# Nanobody substitutions against the ATP-dependent Clp protease proteolytic subunit

The target is the ATP-dependent Clp protease proteolytic subunit: MSFVPMVIEQTNLGERSYDIYSRLLKDRIIMLNSEVTDESASTVIAQLLFLESQFPDKDINFYINSPGGSITAGMAIYDTMQYIKPDVSTICVGLAASMGSFLLSSGAKGKRFALPNSEILIHQPSVYGGFKGQATDIKIHTDWLLKTKDKLTKIYSNNTGQSIEKLESDMERDFFMSAEESKNYGLIDEILIR

Starting nanobody, numbered sequentially: QVKLEESGGGLVQAGGSLRLSCAASGSISLNSLMGWFRQAPGKEREFVADILLVTGGTYYADSVKGRFTIYRDNYKNTVYLQMNSLKPEDTAVYYCNARDISTREDYWGQGTQVTVSS

Predicted starting complex, target first:
């Protein structure tokens, strides 16, 4: 059983009660606080589309604390972020790794943020458990993975201004960055310090 | 519009404590940083502490870390600064600030005087 915390807001018309996620959504805030899965992506996408339908010209605030996960689920979120009319601002809190850092860097230019103690990680895509089947099947999946790697790398290059060659080298293995390193790398635009 | 009202300032001896309050009228977006700056006479205004309303995450200037604590109430309309182990160099006018992250709009209070005597 999971609890959704309730919060109370004082308004000019009296007291209002919300579950926490509904209260956040009222302020156009979407949280990704988990692995990127078909389920978490579906929820994020539904919220993006809903917020667009309410106010297509107001920014959406996408908070990310995620180790990453499914590439196809992450791409679905990415495509939706680029498709909808509102700018999607991204904010890293805690960790943005793998598809989490991909989504972080894909926020609207000038509106990609991190808290000062955030950690950001990029690396090439991988497949847990490997590929199985006859030689032809393995080749099909390997070709897909390599094509996907190229696509993600090109998007990272556009988001950061880094060359394809540098990204390929840096992403060969896990590449950890502080918030400051990530800003210098071009993954974010500003660290939220005062 | 949002209005910020500070209270709790005053005169205190070195080593003492004060608690500042910042009450916000109107609705502040949870996509905001809310916190405190201070300005001593003849000096530039400097950051003290803030809290990101959506996460509750806090951040402190090095000069106050370990002595000051920022927190909010359950309703998120009031932010407090508990100031312990006060030193004469903490003497300043303390200003409450709220900043919407997306729009970058800032709201400032009028300030409250804190004076720490030796």
């Amino acid at each position: 059983m999971s609890f959704v915390p309730m919060v109370i807001e004082q308004t000019n018309l009296g007291e209002r009660s919300y579950d926490i996620y509904s209260r956040l959504l009222k302020d156009r805030i979407i949280m990704l606080n988990s692995e990127v899965t078909d389920e978490s992506a579906s929820t994020v996408i539904a919220q993006l589309l809903f917020l667009e339908s309410q106010f297509p010209d107001k920014d959406i605030n996408f908070y990310i604390n995620s180790p990453g996960g499914s590439i196809t689920a992450g791409m679905a979120i990415y495509d939706t972020m680029q498709y909808i009319k509102p700018d999607v601002s991204t904010i890293c809190v805690g960790l943005a790794a793998s598809m989490g850092s991909f989504l972080l860097s894909s926020g609207a230019k000038g509106k990609r943020f991190a808290l000062p103690n955030s950690e950001i990680l990029i690396h090439q895509p991988s497949v847990y458990g490997g590929f199985k089947g006859q030689a032809t099947d393995i080749k099909i999946h390997t070709d897909w993975l390599l094509k996907t790697k190229d696509k993600l790398t090109k998007i990272y290059s556009n988001n950061t201004g880094q060359s394809i060659e540098k990204l390929e080298s840096d992403m060969e293995r896990d590449f950890f960055m502080s918030a400051e390193e990530s800003k210098n790398y071009g993954l974010i635009d500003e660290i939220l310090i005062r | 519009q949002v209005k910020l009202e500070e209270s709790g300032g005053g005169l205190v001896q070195a080593g003492g404590s004060l608690r500042l309050s910042c009450a916000a009228s109107g609705s502040i977006s949870l996509n905001s940083l809310m916190g405190w700056f201070r300005q001593a006479p003849g000096k530039e205004r400097e950051f003290v502490a803030d809290i990101l309303l959506v996460t509750g995450g806090t951040y402190y200037a090095d000069s106050v870390k370990g002595r000051f604590t920022i927190y909010r109430d359950n309703y998120k309309n009031t932010v407090y600064l508990q100031m312990n182990s006060l030193k004469p160099e903490d003497t300043a006018v303390y200003y409450c600030n709220a900043r919407d992250i997306s729009t970058r709009e800032d709201y400032w209070g009028q300030g409250t005087q804190v004076t720490v005597s030796s």

All structures and binding outcomes here are in silico predictions, not measurements.

Design 1. Asn31Met/Leu33Tyr, in the nanobody's CDR1, ranks far worse than the starting parent sequence. Asn31 hydrogen-bonds to target Asn61 and Tyr63, and Leu33 rests against target Arg194. The variant has no reliable binding pose. Methionine cannot replace those bonds and tyrosine may be too bulky, so either could be responsible.

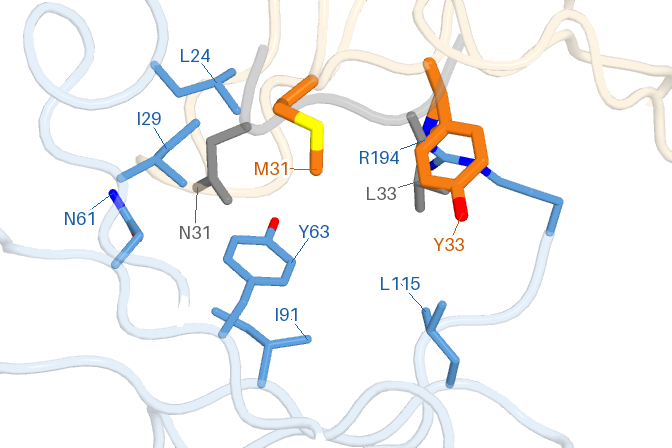
Asn31Met/Leu33Tyr near target Asn61, Tyr63 and Arg194, with old side chains gray, new ones orange and target residues blue. Dashes in these pictures mark polar contacts in a single prediction; the description keeps to bonds found in a majority of the models.

Design 2. Ile28Val/Ser29Asp underperforms the parent sequence in silico. Both original CDR1 residues only graze target Asp27, with Ile28 also brushing target Arg23, yet the pose becomes uncertain. Repulsion between the new aspartate and target Asp27 is a plausible cause.

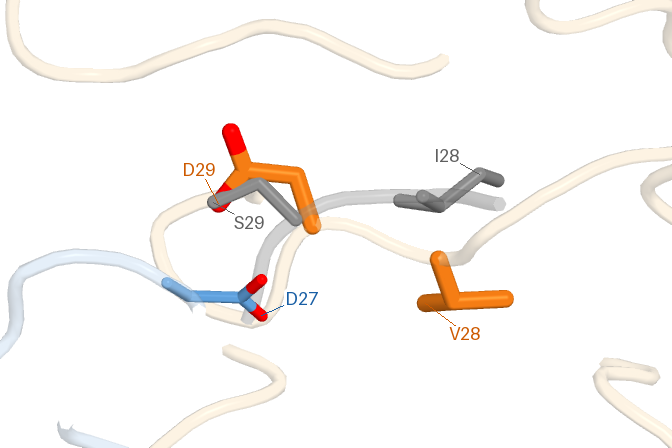
Ile28Val/Ser29Asp beside target Asp27.

Design 3. Leu52Phe/Ile101Thr is predicted to be severely damaging. Leu52 in CDR2 meets target Leu115, while Ile101 in CDR3 lies against target Phe113 and Leu192. The variant cannot be placed confidently. Phenylalanine may crowd the first hydrophobic contact, and the smaller, polar threonine may cover the second poorly.

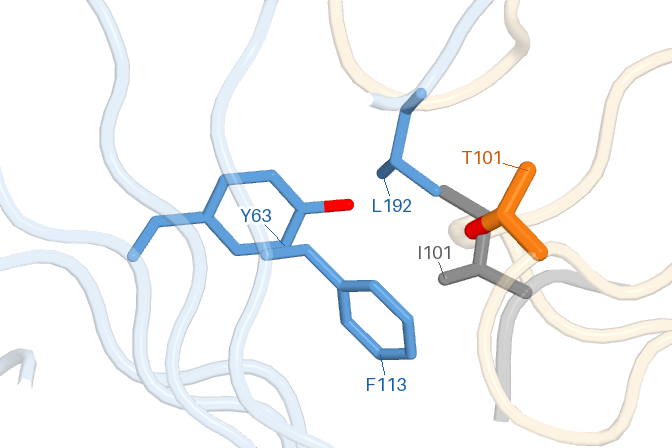
Ile101Thr with target Tyr63, Phe113 and Leu192.

Design 4. With Ser29Tyr/Asn31Met, predicted affinity is much lower. A large ring replaces a serine that skims target Asp27, methionine again removes the groups that bond to target Asn61 and Tyr63, and no dependable pose emerges. Suspicion falls on Met31, shared with design 1, although it is never tested alone.

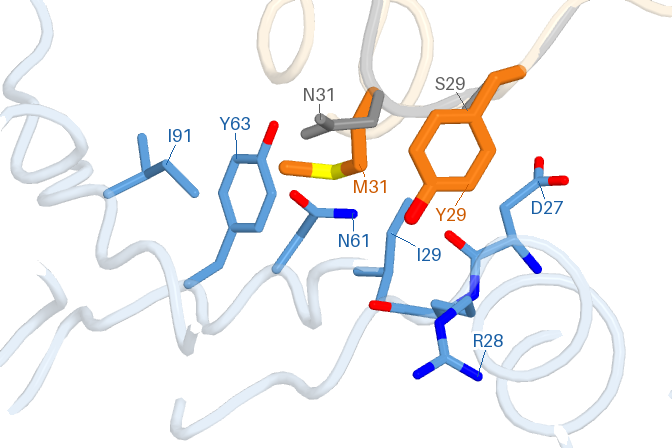
Ser29Tyr/Asn31Met overlaid on the parent pose, near target Asp27, Asn61 and Tyr63.

Design 5. Asn31His/Gly57Ser ranks better and becomes the parent sequence. His31 retains the hydrogen bonds to target Asn61 and Tyr63 and the contact with target Ile29, while adding packing against target Tyr63 and Ile91. A compact, polar ring seems to suit this mixed surface. Ser57 in CDR2 only brushes target Leu115, where glycine had no stable contact, but its contribution cannot be separated. The nanobody's Ser102 also switches its hydrogen bond from target Asp59 to Asn61.

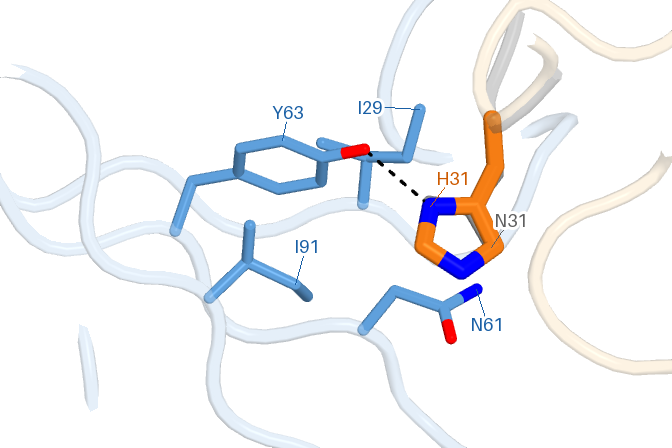
Asn31His among target Ile29, Asn61, Tyr63 and Ile91.

Design 6. Ser57Trp/Ser102Thr ranks worse than the new parent sequence. Trp57 makes fuller contact with target Leu115, and Thr102 in CDR3 exchanges the hydrogen bond to target Asn61 for packing against target Lys111. The added contact does not pay off, perhaps because the larger side chains strain their loops.

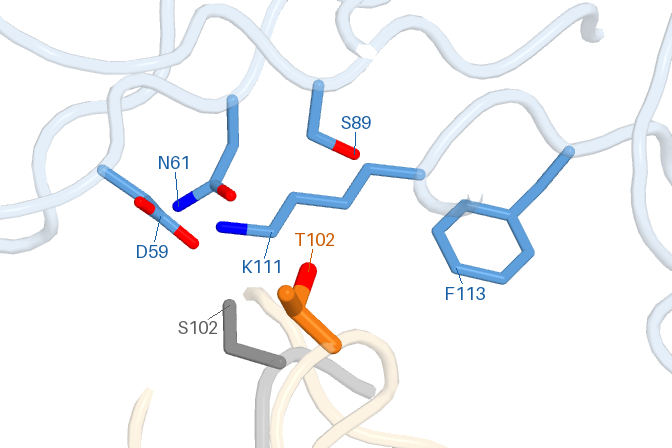
Ser102Thr near target Asp59, Asn61 and Lys111.

Design 7. Val54Ala/Arg99Leu is predicted to be advantageous, and both substitutions carry forward. Ala54 in CDR2 keeps valine's contact with target Tyr63 but gives up target Ile29. Arg99 in CDR3, originally salt-bridged to target Glu190, by now only grazes target Arg194, whereas Leu99 settles against it. Removing a positive charge beside that arginine may help. Elsewhere, nanobody Leu30 and Tyr59 pick up contacts with target Leu24 and Asn117, respectively.

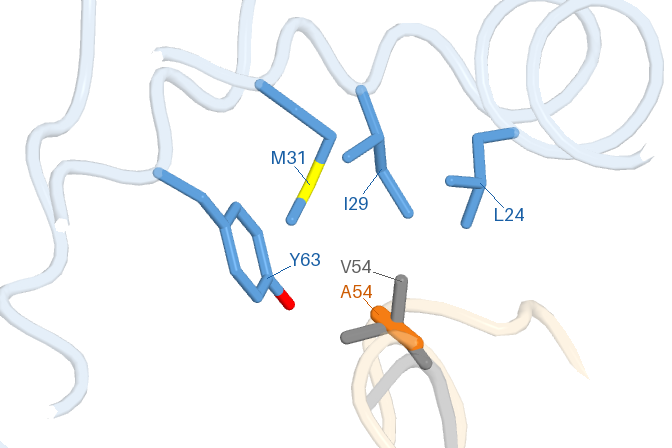
Val54Ala with target Leu24, Ile29, Met31 and Tyr63.

Design 8. His31Tyr/Asn97Gln underperforms by a wide margin in silico. In the parent sequence, His31 hydrogen-bonds to target Asn61 and Tyr63, and Asn97 in CDR3 to target Arg194. Both replacements can form hydrogen bonds, but their greater reach may spoil the geometry, which would fit the lack of a trustworthy pose.

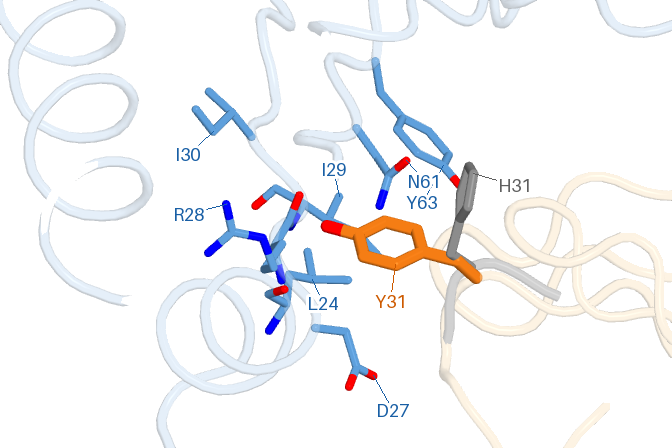
His31Tyr overlaid on the parent pose, near target Ile29, Asn61 and Tyr63.

Design 9. Leu33Gln/Arg104Tyr has far lower predicted affinity. Glutamine puts a polar group where leucine lay against target Arg194, and tyrosine cannot maintain the salt bridge from CDR3's Arg104 to target Glu190. Either loss might explain why the complex is no longer modelled with confidence.

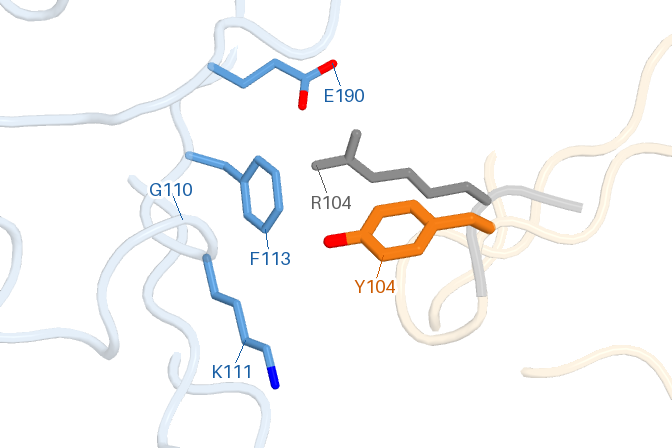
Arg104Tyr overlaid on the parent pose, near target Gly110, Phe113 and Glu190.

Design 10. Leu99Phe/Ser102Gly outperforms the parent sequence in silico and replaces it. Phe99 lies against target Arg194 as leucine did, possibly adding a cation–π interaction. Gly102 has no lasting contact, but serine was by now only brushing target Asn61. The salt bridge to target Arg194 also passes from nanobody Asp50 to Asp106. The gain could reflect the ring, a more flexible loop, or both.

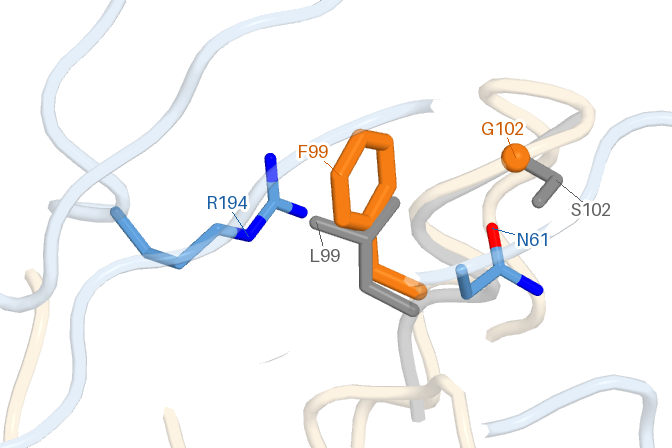
Leu99Phe/Ser102Gly with target Asn61 and Arg194.

Design 11. Leu33Phe/Asn97Tyr ranks far worse. Leu33 sits against target Arg194, which Asn97 now touches only lightly. The variant's placement is unreliable, but two more rings may overcrowd an arginine already flanked by nanobody Phe37, Phe47 and Phe99.

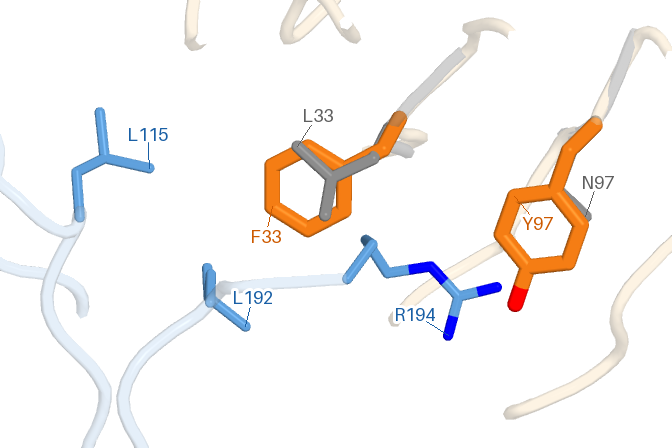
Leu33Phe/Asn97Tyr overlaid on the parent pose, near target Leu115, Leu192 and Arg194.

Design 12. Leu30Val/Phe99Trp is predicted to be highly damaging. Leu30 nestles against the target's helical Arg23 and Leu24 and makes a backbone hydrogen bond to target Asp27, while Phe99 covers target Arg194. Valine may be too short or tryptophan too large, though there is no credible pose to confirm either.

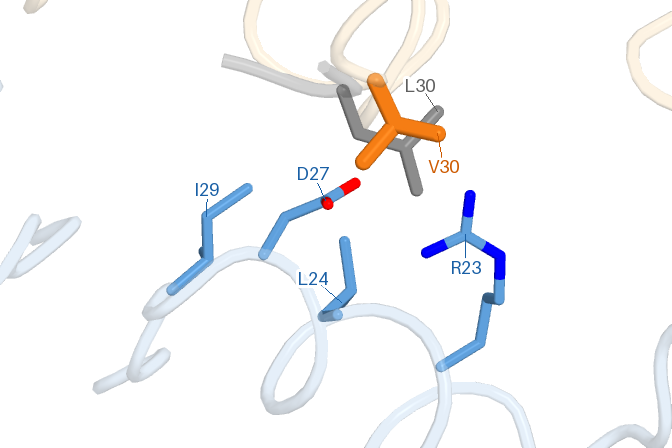
Leu30Val overlaid on the parent pose, near target Arg23, Leu24 and Asp27.

Design 13. For Asn97Gln/Phe99Asn, predicted affinity is much lower. Asn99 removes the aromatic surface facing target Arg194, and Gln97 lengthens a side chain that only skimmed it. The pose becomes uncertain. Losing the ring is a tempting explanation, but Gln97 also appears in design 8 and may share the blame.

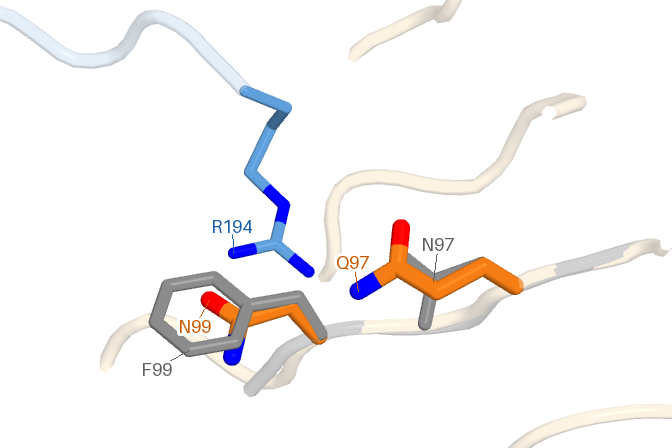
Asn97Gln/Phe99Asn overlaid on the parent pose, beside target Arg194.

Design 14. Ser29Leu/Leu52Met ranks far below the parent sequence. Ser29 lightly contacts target Asp27, and Leu52 touches both Tyr63 and Leu115 of the target. No convincing pose results, perhaps because leucine is a poor neighbour for the acid or flexible methionine fits the hydrophobic patch less well.

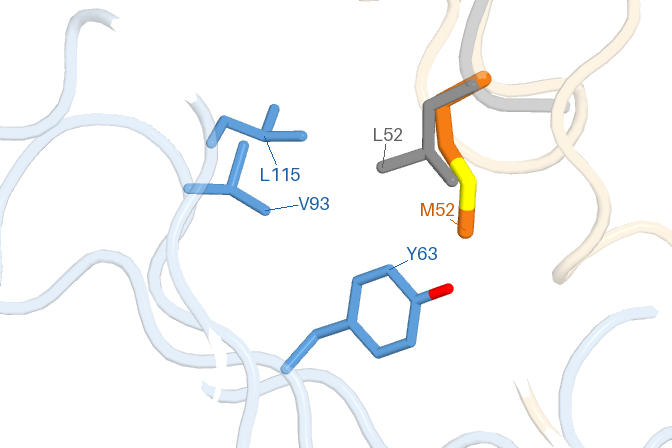
Leu52Met overlaid on the parent pose, near target Tyr63, Val93 and Leu115.

Design 15. Leu30Ile/Ile101Arg underperforms badly in silico. Isoleucine changes the branching of the side chain facing target Arg23 and Leu24, while arginine brings a charge to target Phe113 and Leu192. Charge on that nonpolar patch seems the likelier problem, but without a reliable pose this remains an inference.

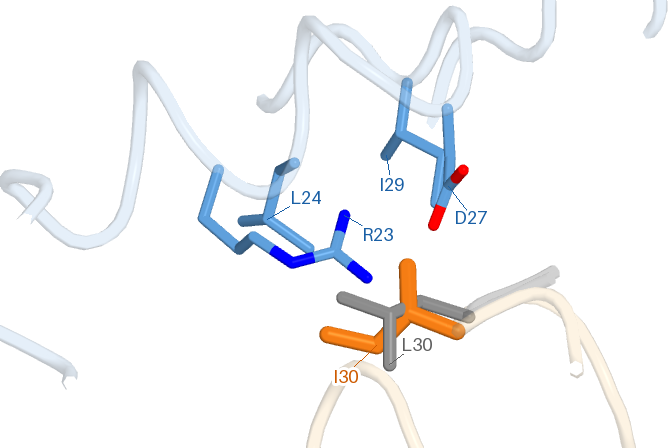
Leu30Ile overlaid on the parent pose, near target Arg23, Leu24 and Asp27.

The best overall is design 10, carrying Asn31His/Val54Ala/Gly57Ser/Arg99Phe/Ser102Gly. It ranks far better than the start and has a confidently predicted interface.

Its sequence: QVKLEESGGGLVQAGGSLRLSCAASGSISLHSLMGWFRQAPGKEREFVADILLATGSTYYADSVKGRFTIYRDNYKNTVYLQMNSLKPEDTAVYYCNAFDIGTREDYWGQGTQVTVSS

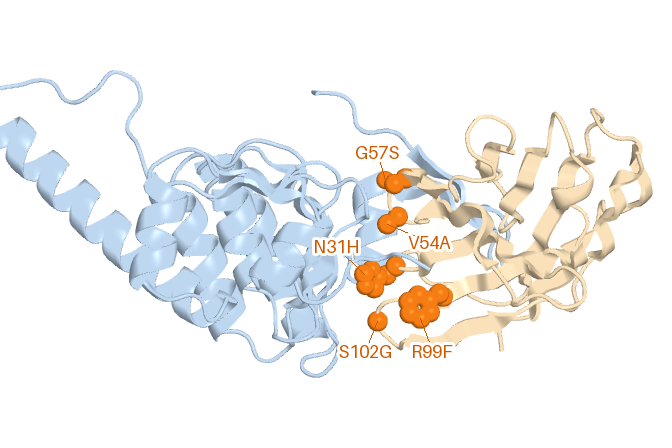
The final complex, with the target pale blue, the nanobody pale orange and side chains that differ from the start as orange spheres.

Against this target, the predictions favor a compact hydrogen-bonding ring, histidine, at nanobody position 31, facing target Asn61 and Tyr63. They also favor keeping three aliphatic anchors: Leu30 on target Arg23 and Leu24, Leu52 on target Tyr63 and Leu115, and Ile101 on target Phe113 and Leu192. Target Arg194 is best surrounded by nanobody Leu33, Phe99 and framework Phe37 and Phe47, with Asp106 supplying a countercharge, while nanobody Arg104 pairs with target Glu190. Small residues suit nanobody positions 54, 57 and 102.

In the nanobody, the predictions disfavor methionine or tyrosine at 31, larger or acidic residues at 29, bulkier or polar replacements at 33, longer side chains at 97, and even conservative changes to the aliphatic anchors. Because every substitution comes paired with another, each single-position preference is an inference.